Client: The target is ribosome-binding factor A from an unclassified Candidatus Dependentiae bacterium: MKSVSEIKRARKESQLQRVVSQLLLEQTLDDPILKGIFVNRAELNPKKTVCTVLFYSELGKEHFEKILQHLILYKPSLRSAIAREVPGRYTPDIVFRYDDQLIKQLALENLIESLKD

The starting antibody Fv is: VH: DVQLQESGPSLVKPSQTLSLTCSVTGDSITSDAWSWIRKFPGNRLEYMGYVTVIGRTSYNPSLKSRISITRDTSKNQYYLDLNSVTTEDTATYYCANVFGGYWGQGTLVTVSA VL: DIVLTQSPATLSVTPGNSVSLSCRASQSVSDFLHWYQQKSHESPRLLIKFASTLLSGIPSRFSGSGSGTDFTLSINSVETEDFGMYFCQQVFIGPYTFGGGTKLEIK

Backbone model:
């Protein structure tokens, strides 16, 4: 049974995922350095103090790590937009990470497929 | 310790399709983007195209519809097909990851009647 | 396509001297520029990634600088093993084009 606190966190998490995904998509359209970078998902920690945005890159993890320094420059504008669009007393810190789990899942699926042959 | 190895014919007749394989060991090909590059006589390098982490391709416009890059993730291989070759396609062909940290040893392909 | 112009085409140098190789892009590539060395009968070897980051295992006498359109590869105190071809490559906008190369040769 989920507590009232857990239900409120899940709703805020969903709002943050939608807002963050939309804002970053809009900025990737306008910034050639961010071309080929995609938000896969966003996660909010249980305390609602940190929103982790998980990415993949068409050109791989090294590309993401290279552009991360540039992507960090968007954190203030992203936090400001979140503060305007998402109800709450506090805006969470934003952390950008590569979605290694997606890549590991794809690698595992390939291994399983090769064993069927 | 990622390693790349090109394989395929060393001689192709004009108008035929040049087909090469790059075998990748030491990592999954879904973890990176992979390219084909060729070096002409006279030391000119041409970037031919790449296949992305998710399997999308991007080609040099100079090669237009002649080029196809595909991959087989279960074999950890990716491929080059170059259609309708001429003697001007004679070059050493390399496979490499897009950001260039890993290269195959290269394979010379001669197009001759 | 982004054109990379390397100069000089050939550079003759006595071992022990320092040299600089130039790469100029037809439009900004930010710092998305790589430097390669290629010796006869070998694959290209990545020396510098993203304009200035030295790859592991590359001697510290190599360094890279620049951003936007103008880039420099510097070799302090050239050694005999450094002779060969040097290429720049932009990795900003596909196709990821190469420069025409600079041949570094012994004087």
């Amino acid at each position: 049974m989920k507590s009232v606190s857990e239900i409120k966190r899940a709703r805020k998490e969903s709002q943050l995922q939608r807002v963050v995904s939309q804002l970053l998509l809009e900025q990737t359209l306008d910034d050639p350095i961010l071309k080929g970078i995609f938000v896969n998902r966003a996660e909010l920690n249980p305390k609602k103090t940190v929103c982790t945005v998980l990415f993949y890159s068409e050109l791989g993890k090294e590309h993401f790590e290279k552009i991360l320094q540039h992507l960090i420059l968007y954190k203030p504008s992203l936090r400001s937009a979140i503060a305007r669009e998402v109800p709450g007393r506090y805006t969470p810190d934003i952390v950008f990470r590569y979605d290694d789990q997606l890549i590991k899942q794809l690698a595992l699926e390939n291994l399983i497929e090769s064993l069927k042959d | 310790d990622v390693q790349l190895q090109e394989s395929g014919p060393s001689l192709v007749k004009p108008s035929q399709t040049l087909s090469l394989t790059c075998s990748v060991t030491g990592d999954s090909i879904t973890s990176d983007a992979w390219s084909w590059i060729r070096k002409f006589p006279g030391n000119r390098l041409e970037y031919m195209g790449y296949v992305t982490v998710i399997g999308r391709t991007s080609y040099n416009p100079s090669l237009k519809s002649r080029i196809s890059i595909t991959r087989d993730t279960s074999k950890n291989q990716y491929y080059l097909d170059l259609n309708s070759v001429t003697t001007e396609d004679t070059a050493t062909y390399y496979c490499a990851n897009v950001f260039g940290g890993y290269w195959g040893q290269g394979t010379l392909v001669t197009v001759s009647a | 396509d982004i054109v990379l112009t390397q100069s000089p085409a050939t550079l003759s140098v006595t071992p022990g001297n320092s040299v600089s190789l130039s790469c100029r892009a037809s439009q900004s590539v930010s710092d998305f520029l790589h430097w390669y060395q290629q010796k006869s009968h070998e694959s290209p070897r990545l020396l510098i990634k993203f304009a200035s980051t030295l790859l592991s295992g590359i001697p510290s006498r190599f360094s890279g600088s620049g951003s936007g359109t103008d880039f420099t590869l510097s070799i302090n105190s050239v050694e005999t093993e450094d002779f060969g071809m040097y290429f720049c490559q932009q990795v900003f906008i596909g196709p990821y084009t190469f420069g025409g190369g600079t041949k570094l040769e012994i004087k």

Where do they meet?

Consultant: The heavy chain covers the target's Tyr56, Glu58 and Leu59, and reaches Glu62, His63 and Ile103 in its helices. The light chain meets Pro32, Ile33, Glu62, Lys66 and Ile67. Antibody residues are marked heavy or light and numbered sequentially along each chain; unmarked residues are the target's. All structures and binding effects here are computed, and only experiments could confirm them.

Client: With that design as the parent, what does heavy T52L with light F32Y/Y96F do?

Consultant: Predicted affinity falls sharply. Heavy Leu52 adds contact with Leu59, but heavy Tyr50 loses it. Light Phe32 lies against Ile33, Lys66 and Ile67, whereas the tyrosine keeps only Lys66, and light Phe92 also leaves Ile33. Reduced hydrophobic burial is a plausible cause.

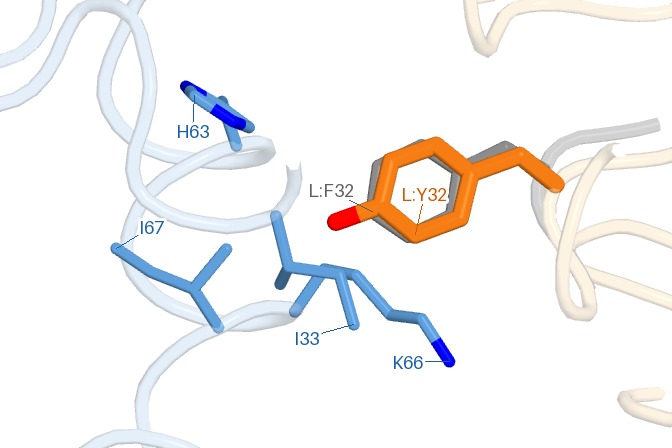
Light F32Y near Ile33, Lys66 and Ile67, with the old side chain gray, the new one orange and target residues blue. Dashes in these pictures mark polar contacts in a single prediction; the discussion ignores those that don't recur across predictions.

Client: What about heavy D32F/Y50L/V53R?

Consultant: Predicted binding is much weaker, and the mutant has no reliable docked arrangement. In the parent, heavy Tyr50 rests on Leu59, while heavy Val53 touches Ile103 and makes a backbone hydrogen bond with Glu58. Bulkier residues at heavy 32 and 53 may crowd this loop.

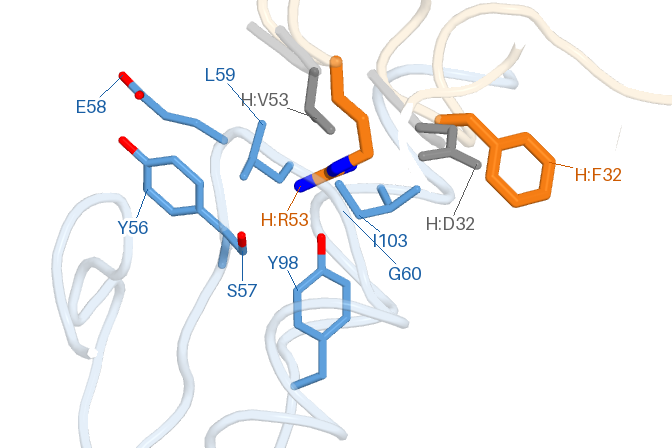
Heavy V53R and D32F overlaid on the parent's pose, near Glu58, Leu59 and Ile103.

Client: And heavy A33F/F99Y?

Consultant: The calculation strongly disfavors it, leaving its placement uncertain. Heavy Ala33 and Phe99 both contact Leu59 in the parent, so enlarging them together may leave that leucine too little room.

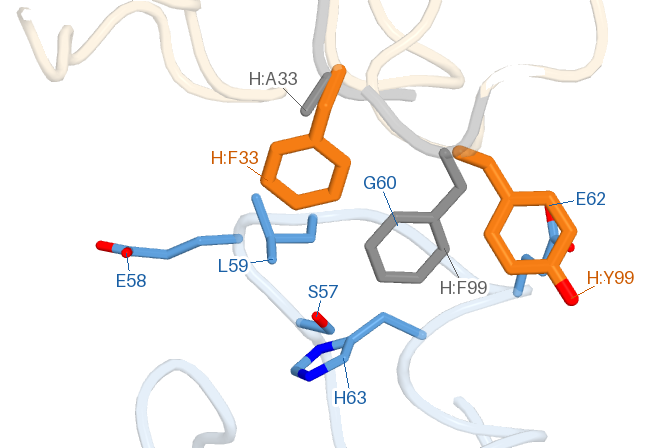
Heavy A33F and F99Y superimposed on the parent's pose, around Leu59, Glu62 and His63.

Client: How does light F32D/K49Q fare?

Consultant: Predicted affinity drops steeply, with no dependable model of the complex. The mutations remove the ring covering Ile33 and Ile67, plus light Lys49's salt bridge to Glu62. Aspartate probably suits that nonpolar patch poorly, and glutamine lacks the charge for a bridge.

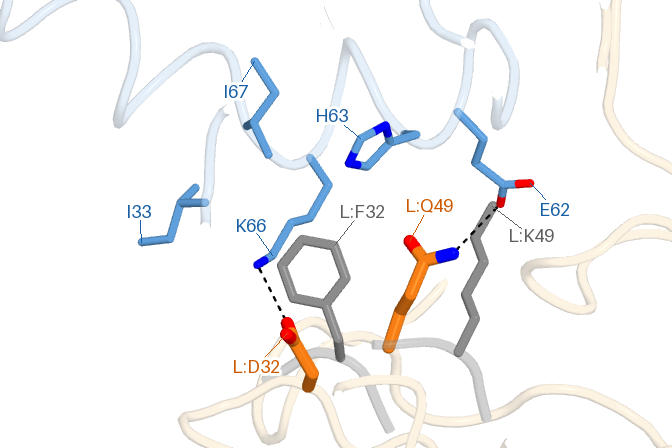
Light F32D and K49Q with Ile33, Glu62, Lys66 and Ile67.

Client: What happens with light F50K/Y96L?

Consultant: Predicted binding weakens greatly, and the docking is unresolved. Light Phe50 lies against Lys66 in the parent, so lysine there could trade packing for repulsion. Light Tyr96 only grazes Leu59, though its replacement may also contribute.

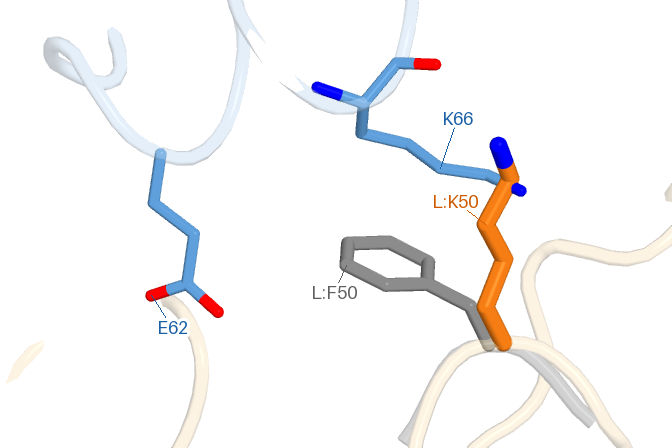
Light F50K placed on the parent's pose, beside Glu62 and Lys66.

Client: And heavy Y50M with light S30V?

Consultant: Predicted affinity rises, and this mutant becomes the parent. Heavy Met50 keeps the tyrosine's contact with Leu59, and light Val30 packs against Ile33, which serine hardly reached. Heavy Ile54 also gains Glu58. Both new side chains have nonpolar partners, a likely benefit, though their shares cannot be separated.

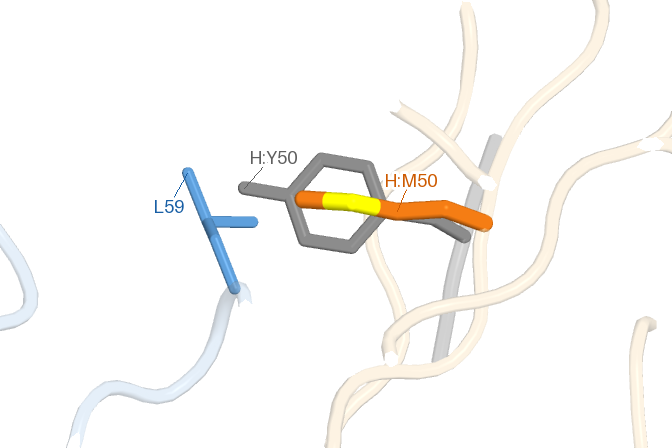
Heavy Y50M next to Leu59.

Client: What comes of heavy S28D/T30R with light F50W?

Consultant: Predicted binding is stronger, so these mutations are carried forward too. Heavy Thr30 only skims the helix bearing Ile103 and Ala107, while arginine's long chain lies against both. Light Trp50 retains Lys66 and extends to Glu62. Heavy Asp28 remains marginal, so the added reach of the other two seems the likelier explanation.

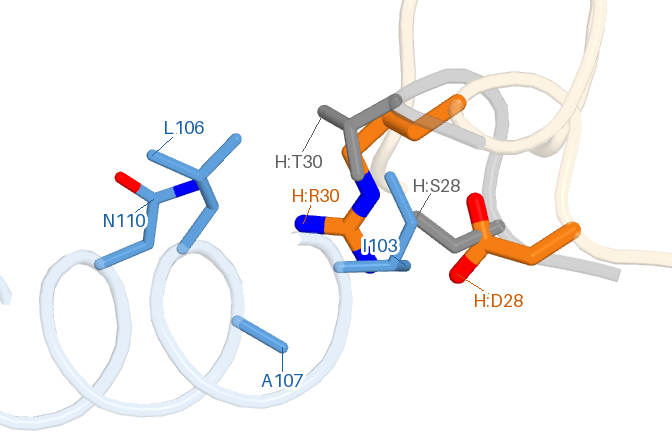
Heavy T30R and S28D beside Ile103, Leu106, Ala107 and Asn110.

Client: How about heavy A33I/F99P with light F32L?

Consultant: It is heavily disfavored by the calculation. Heavy Ile33 still meets Leu59, but heavy Pro99 gives up Leu59, Glu62 and His63, and light Leu32 merely brushes the target. The antibody shifts, breaking heavy Val53's backbone bond to Glu58. New contacts elsewhere apparently cannot replace those of the two rings.

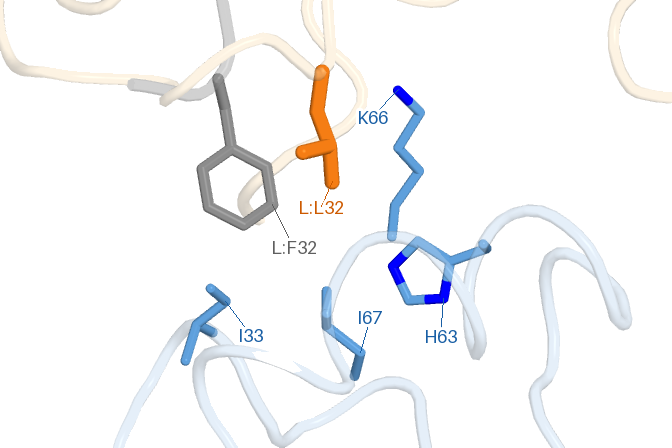
Light F32L with Ile33, His63, Lys66 and Ile67.

Client: And heavy R56I/F99L with light Y96W?

Consultant: Predicted affinity falls a long way, and no convincing pose emerges. Isoleucine cannot reproduce heavy Arg56's salt bridge to Glu58, and leucine may fit less well than heavy Phe99 across Leu59, Glu62 and His63.

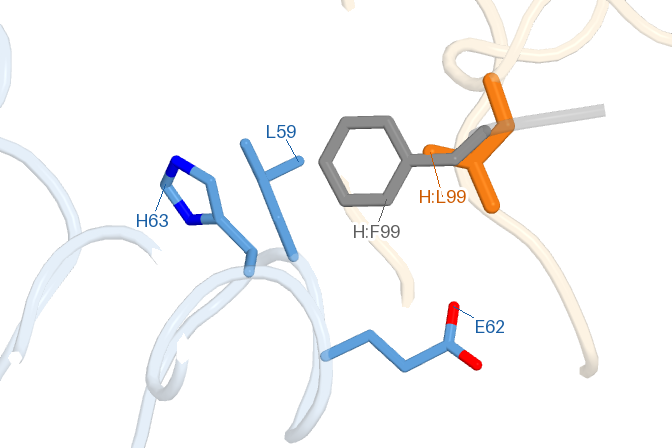
Heavy F99L near Leu59, Glu62 and His63.

Client: What does heavy S31T/I54F do?

Consultant: Predicted binding is essentially unchanged, and the parent stays. Heavy Thr31 makes firmer contact with Ile103 than serine, heavy Phe54 covers Tyr56 and Glu58 as isoleucine does, and heavy Thr52 gains a hydrogen bond to Glu58. Extra contacts need not bring a net gain.

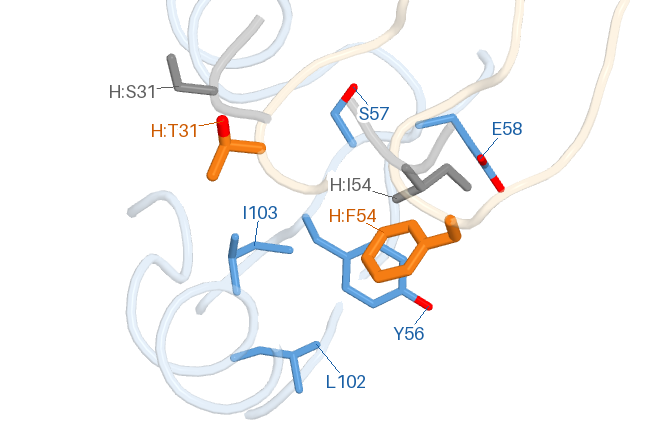
Heavy I54F and S31T with Tyr56, Glu58 and Ile103.

Client: What about heavy R56W with light D31E/Y96M?

Consultant: The calculation disfavors it by a wide margin and cannot place it reliably. Two of the parent's salt bridges are at stake. Heavy Trp56 has no charge for Glu58, and light Glu31, though still acidic, is longer than the aspartate paired with Lys66.

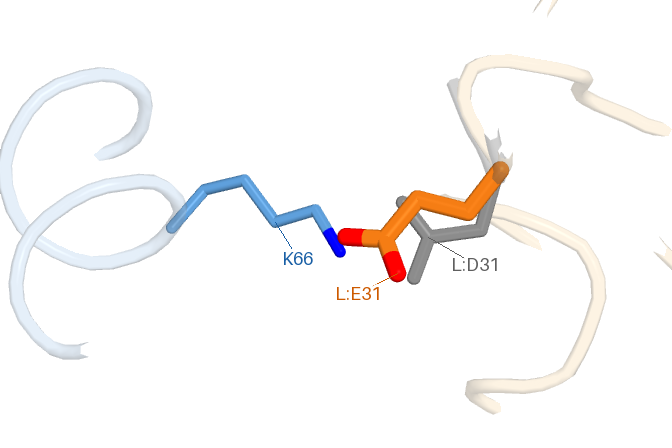
Light D31E laid onto the parent's pose, near Lys66.

Client: And heavy I54L/V98I?

Consultant: Predicted affinity falls. Heavy Leu54 keeps Tyr56 and Glu58, while heavy Ile98 loses valine's faint touch on Leu59. The cost may lie elsewhere: heavy Met50 leaves Leu59, light Lys49 and Trp50 lose Glu62, and heavy Asp32 comes near that like-charged glutamate.

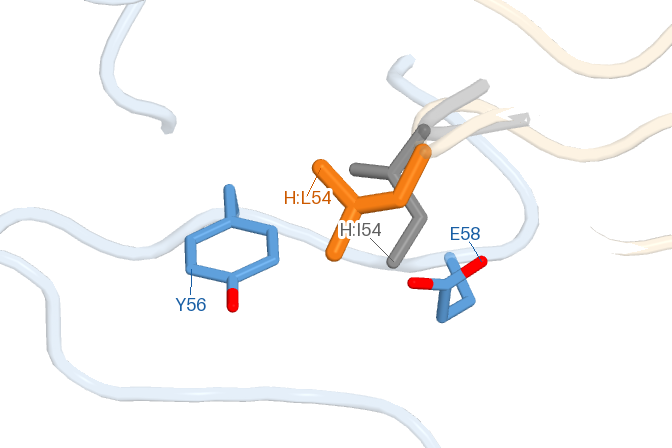
Heavy I54L against Tyr56 and Glu58.

Client: How does heavy D28S with light Y96K compare?

Consultant: Predicted affinity holds about level, so neither mutation is adopted. Heavy Ser28 loses a glancing contact with Ile103, and light Lys96, like the tyrosine, scarcely reaches Leu59. Both positions appear peripheral.

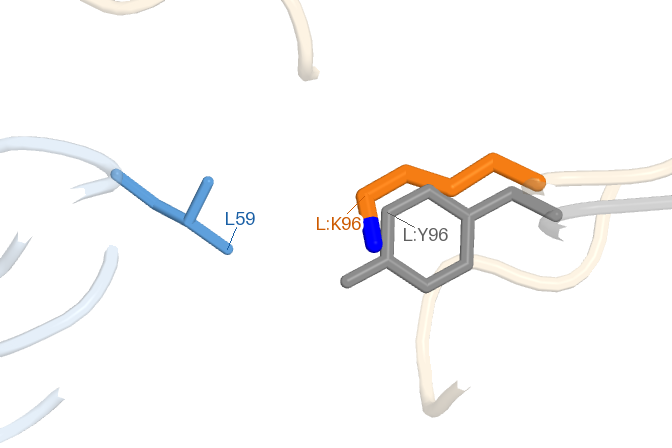
Light Y96K near Leu59.

Client: What of heavy V53Y with light F32E?

Consultant: Predicted binding is far weaker. Heavy Tyr53 keeps the backbone bond to Glu58 and adds Tyr56 and Leu102. Light Glu32, however, abandons Ile33, Lys66 and Ile67 for a salt bridge with Lys35. Heavy Arg30 loses Ala107 and light Trp50 loses Glu62. The new bridge seems a poor trade for that packing.

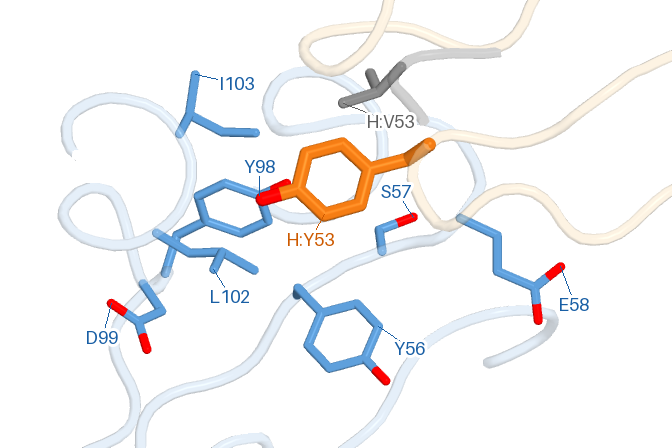
Heavy V53Y among Tyr56, Glu58, Leu102 and Ile103.

Client: And heavy D28I/S31D with light D31Y?

Consultant: This mutant is disfavored by the calculation. The heavy mutations alter little direct contact. Light Tyr31 rests against Lys66 without the aspartate's salt bridge, while light Phe32 loses Lys66 and heavy Phe99 loses Glu62. The missing charge pair may explain part of the decline.

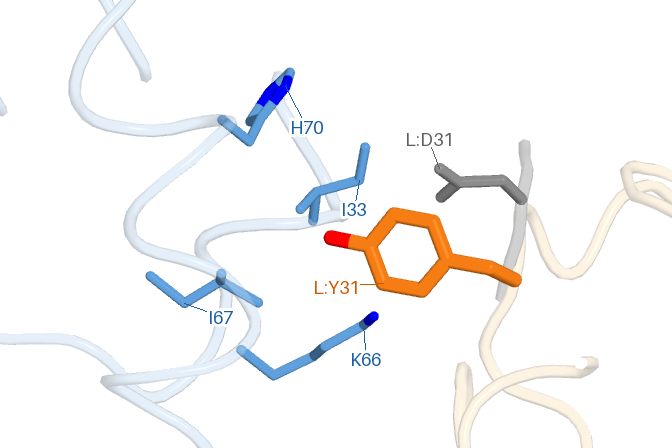
Light D31Y with Ile33, Lys66, Ile67 and His70.

Client: What follows from heavy S31F/T52E/F99V?

Consultant: Predicted affinity decreases. Heavy Phe31 gains packing against Ile103, and heavy Val99 retains all of phenylalanine's partners. But heavy Glu52 puts a negative charge beside Glu58, where threonine was neutral, suggesting repulsion. Heavy Ile54 also loses Glu58, and light Trp50 loses Glu62.

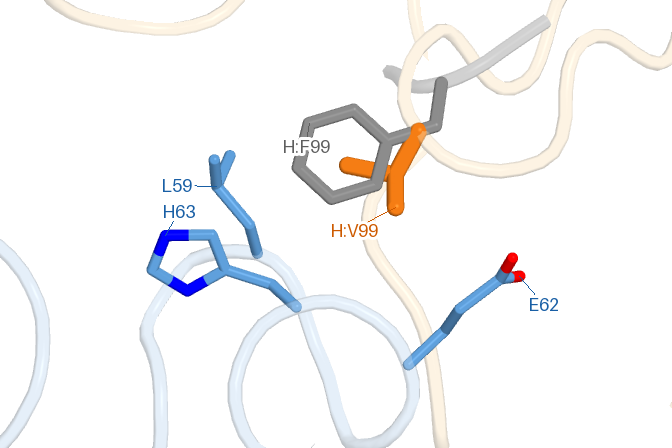
Heavy F99V with Leu59, Glu62 and His63.

Client: How about light F32Y/F92V?

Consultant: Predicted binding weakens. This time light Tyr32 preserves contact with Ile33, Lys66 and Ile67, so the hydroxyl need not disrupt them. Light Val92 falls short of Pro32 and Ile33, which phenylalanine covers, and light Val30 slips off Ile33. Uncovering that patch is the likely cost.

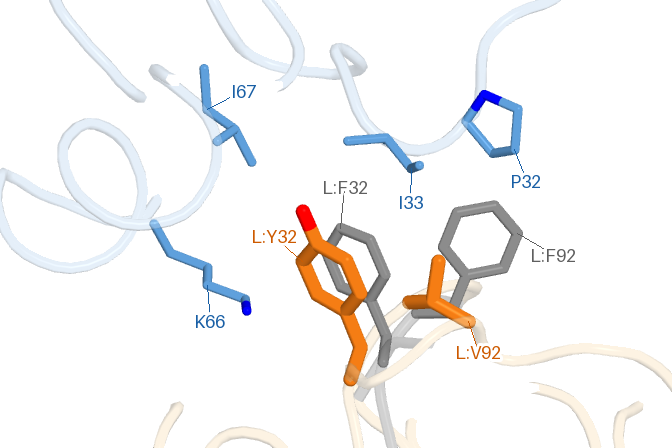
Light F32Y and F92V around Pro32, Ile33, Lys66 and Ile67.

Client: And heavy I54R with light F32T?

Consultant: Predicted affinity declines. Heavy Arg54 exchanges Tyr56 for Phe38 and forms a salt bridge with Glu58, but heavy Arg56 loses its own, so the bridge just changes hands. Light Thr32 holds none of the ring's contacts and light Val30 loses Ile33, again suggesting too little hydrophobic cover.

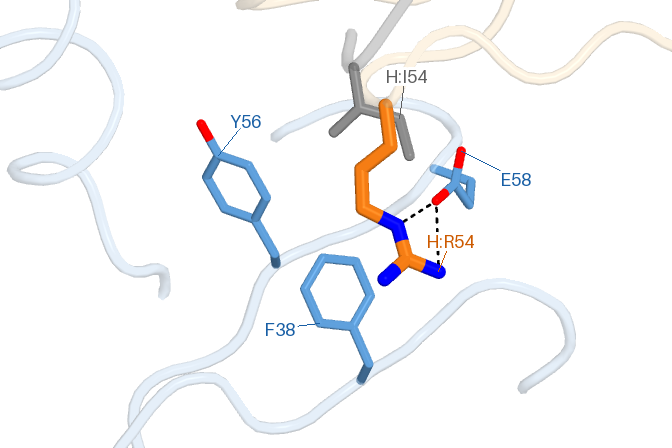
Heavy I54R with Phe38, Tyr56 and Glu58.

Client: Which design comes out best overall?

Consultant: The one with heavy S28D/T30R/Y50M and light S30V/F50W. Its predicted binding is stronger than the starting design's, and its interface is modelled with confidence: VH: DVQLQESGPSLVKPSQTLSLTCSVTGDDIRSDAWSWIRKFPGNRLEYMGMVTVIGRTSYNPSLKSRISITRDTSKNQYYLDLNSVTTEDTATYYCANVFGGYWGQGTLVTVSA VL: DIVLTQSPATLSVTPGNSVSLSCRASQSVVDFLHWYQQKSHESPRLLIKWASTLLSGIPSRFSGSGSGTDFTLSINSVETEDFGMYFCQQVFIGPYTFGGGTKLEIK

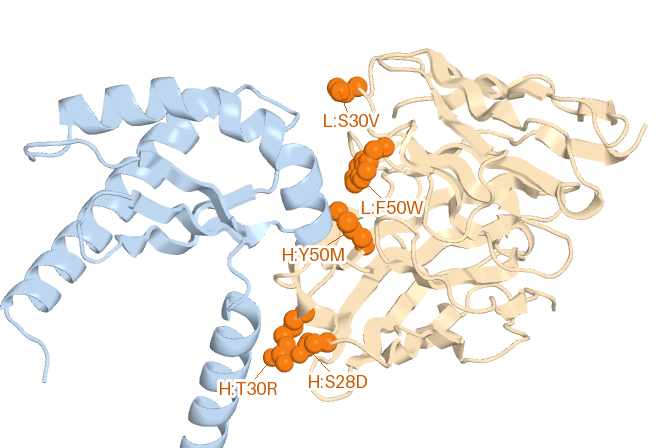
The final complex, with the target pale blue, the antibody pale orange and side chains that differ from the start as orange spheres.

Client: What does this target want from a binder?

Consultant: The predictions favor nonpolar cover over two patches, though every mutant combines changes, so individual roles are inferred. Around Leu59, they favor small heavy Ala33, flexible heavy Met50 and aromatic heavy Phe99. Over Pro32, Ile33 and Ile67, they favor light Val30 and the rings of light Phe32 and Phe92. Long heavy Arg30 reaches Ile103 and Ala107, and broad light Trp50 spans Glu62 and Lys66.

They also favor keeping three salt bridges: heavy Arg56 to Glu58, light Lys49 to Glu62 and light Asp31 to Lys66. Heavy Val53 supplies a backbone bond to Glu58, with neutral heavy Thr52 and hydrophobic heavy 54 alongside. Heavy 28 and light 96 look more tolerant. The calculations argue against shrinking the aromatic side chains at heavy 99 and light 32 and 92, crowding Leu59, or placing like charges beside Glu58, Glu62 or Lys66.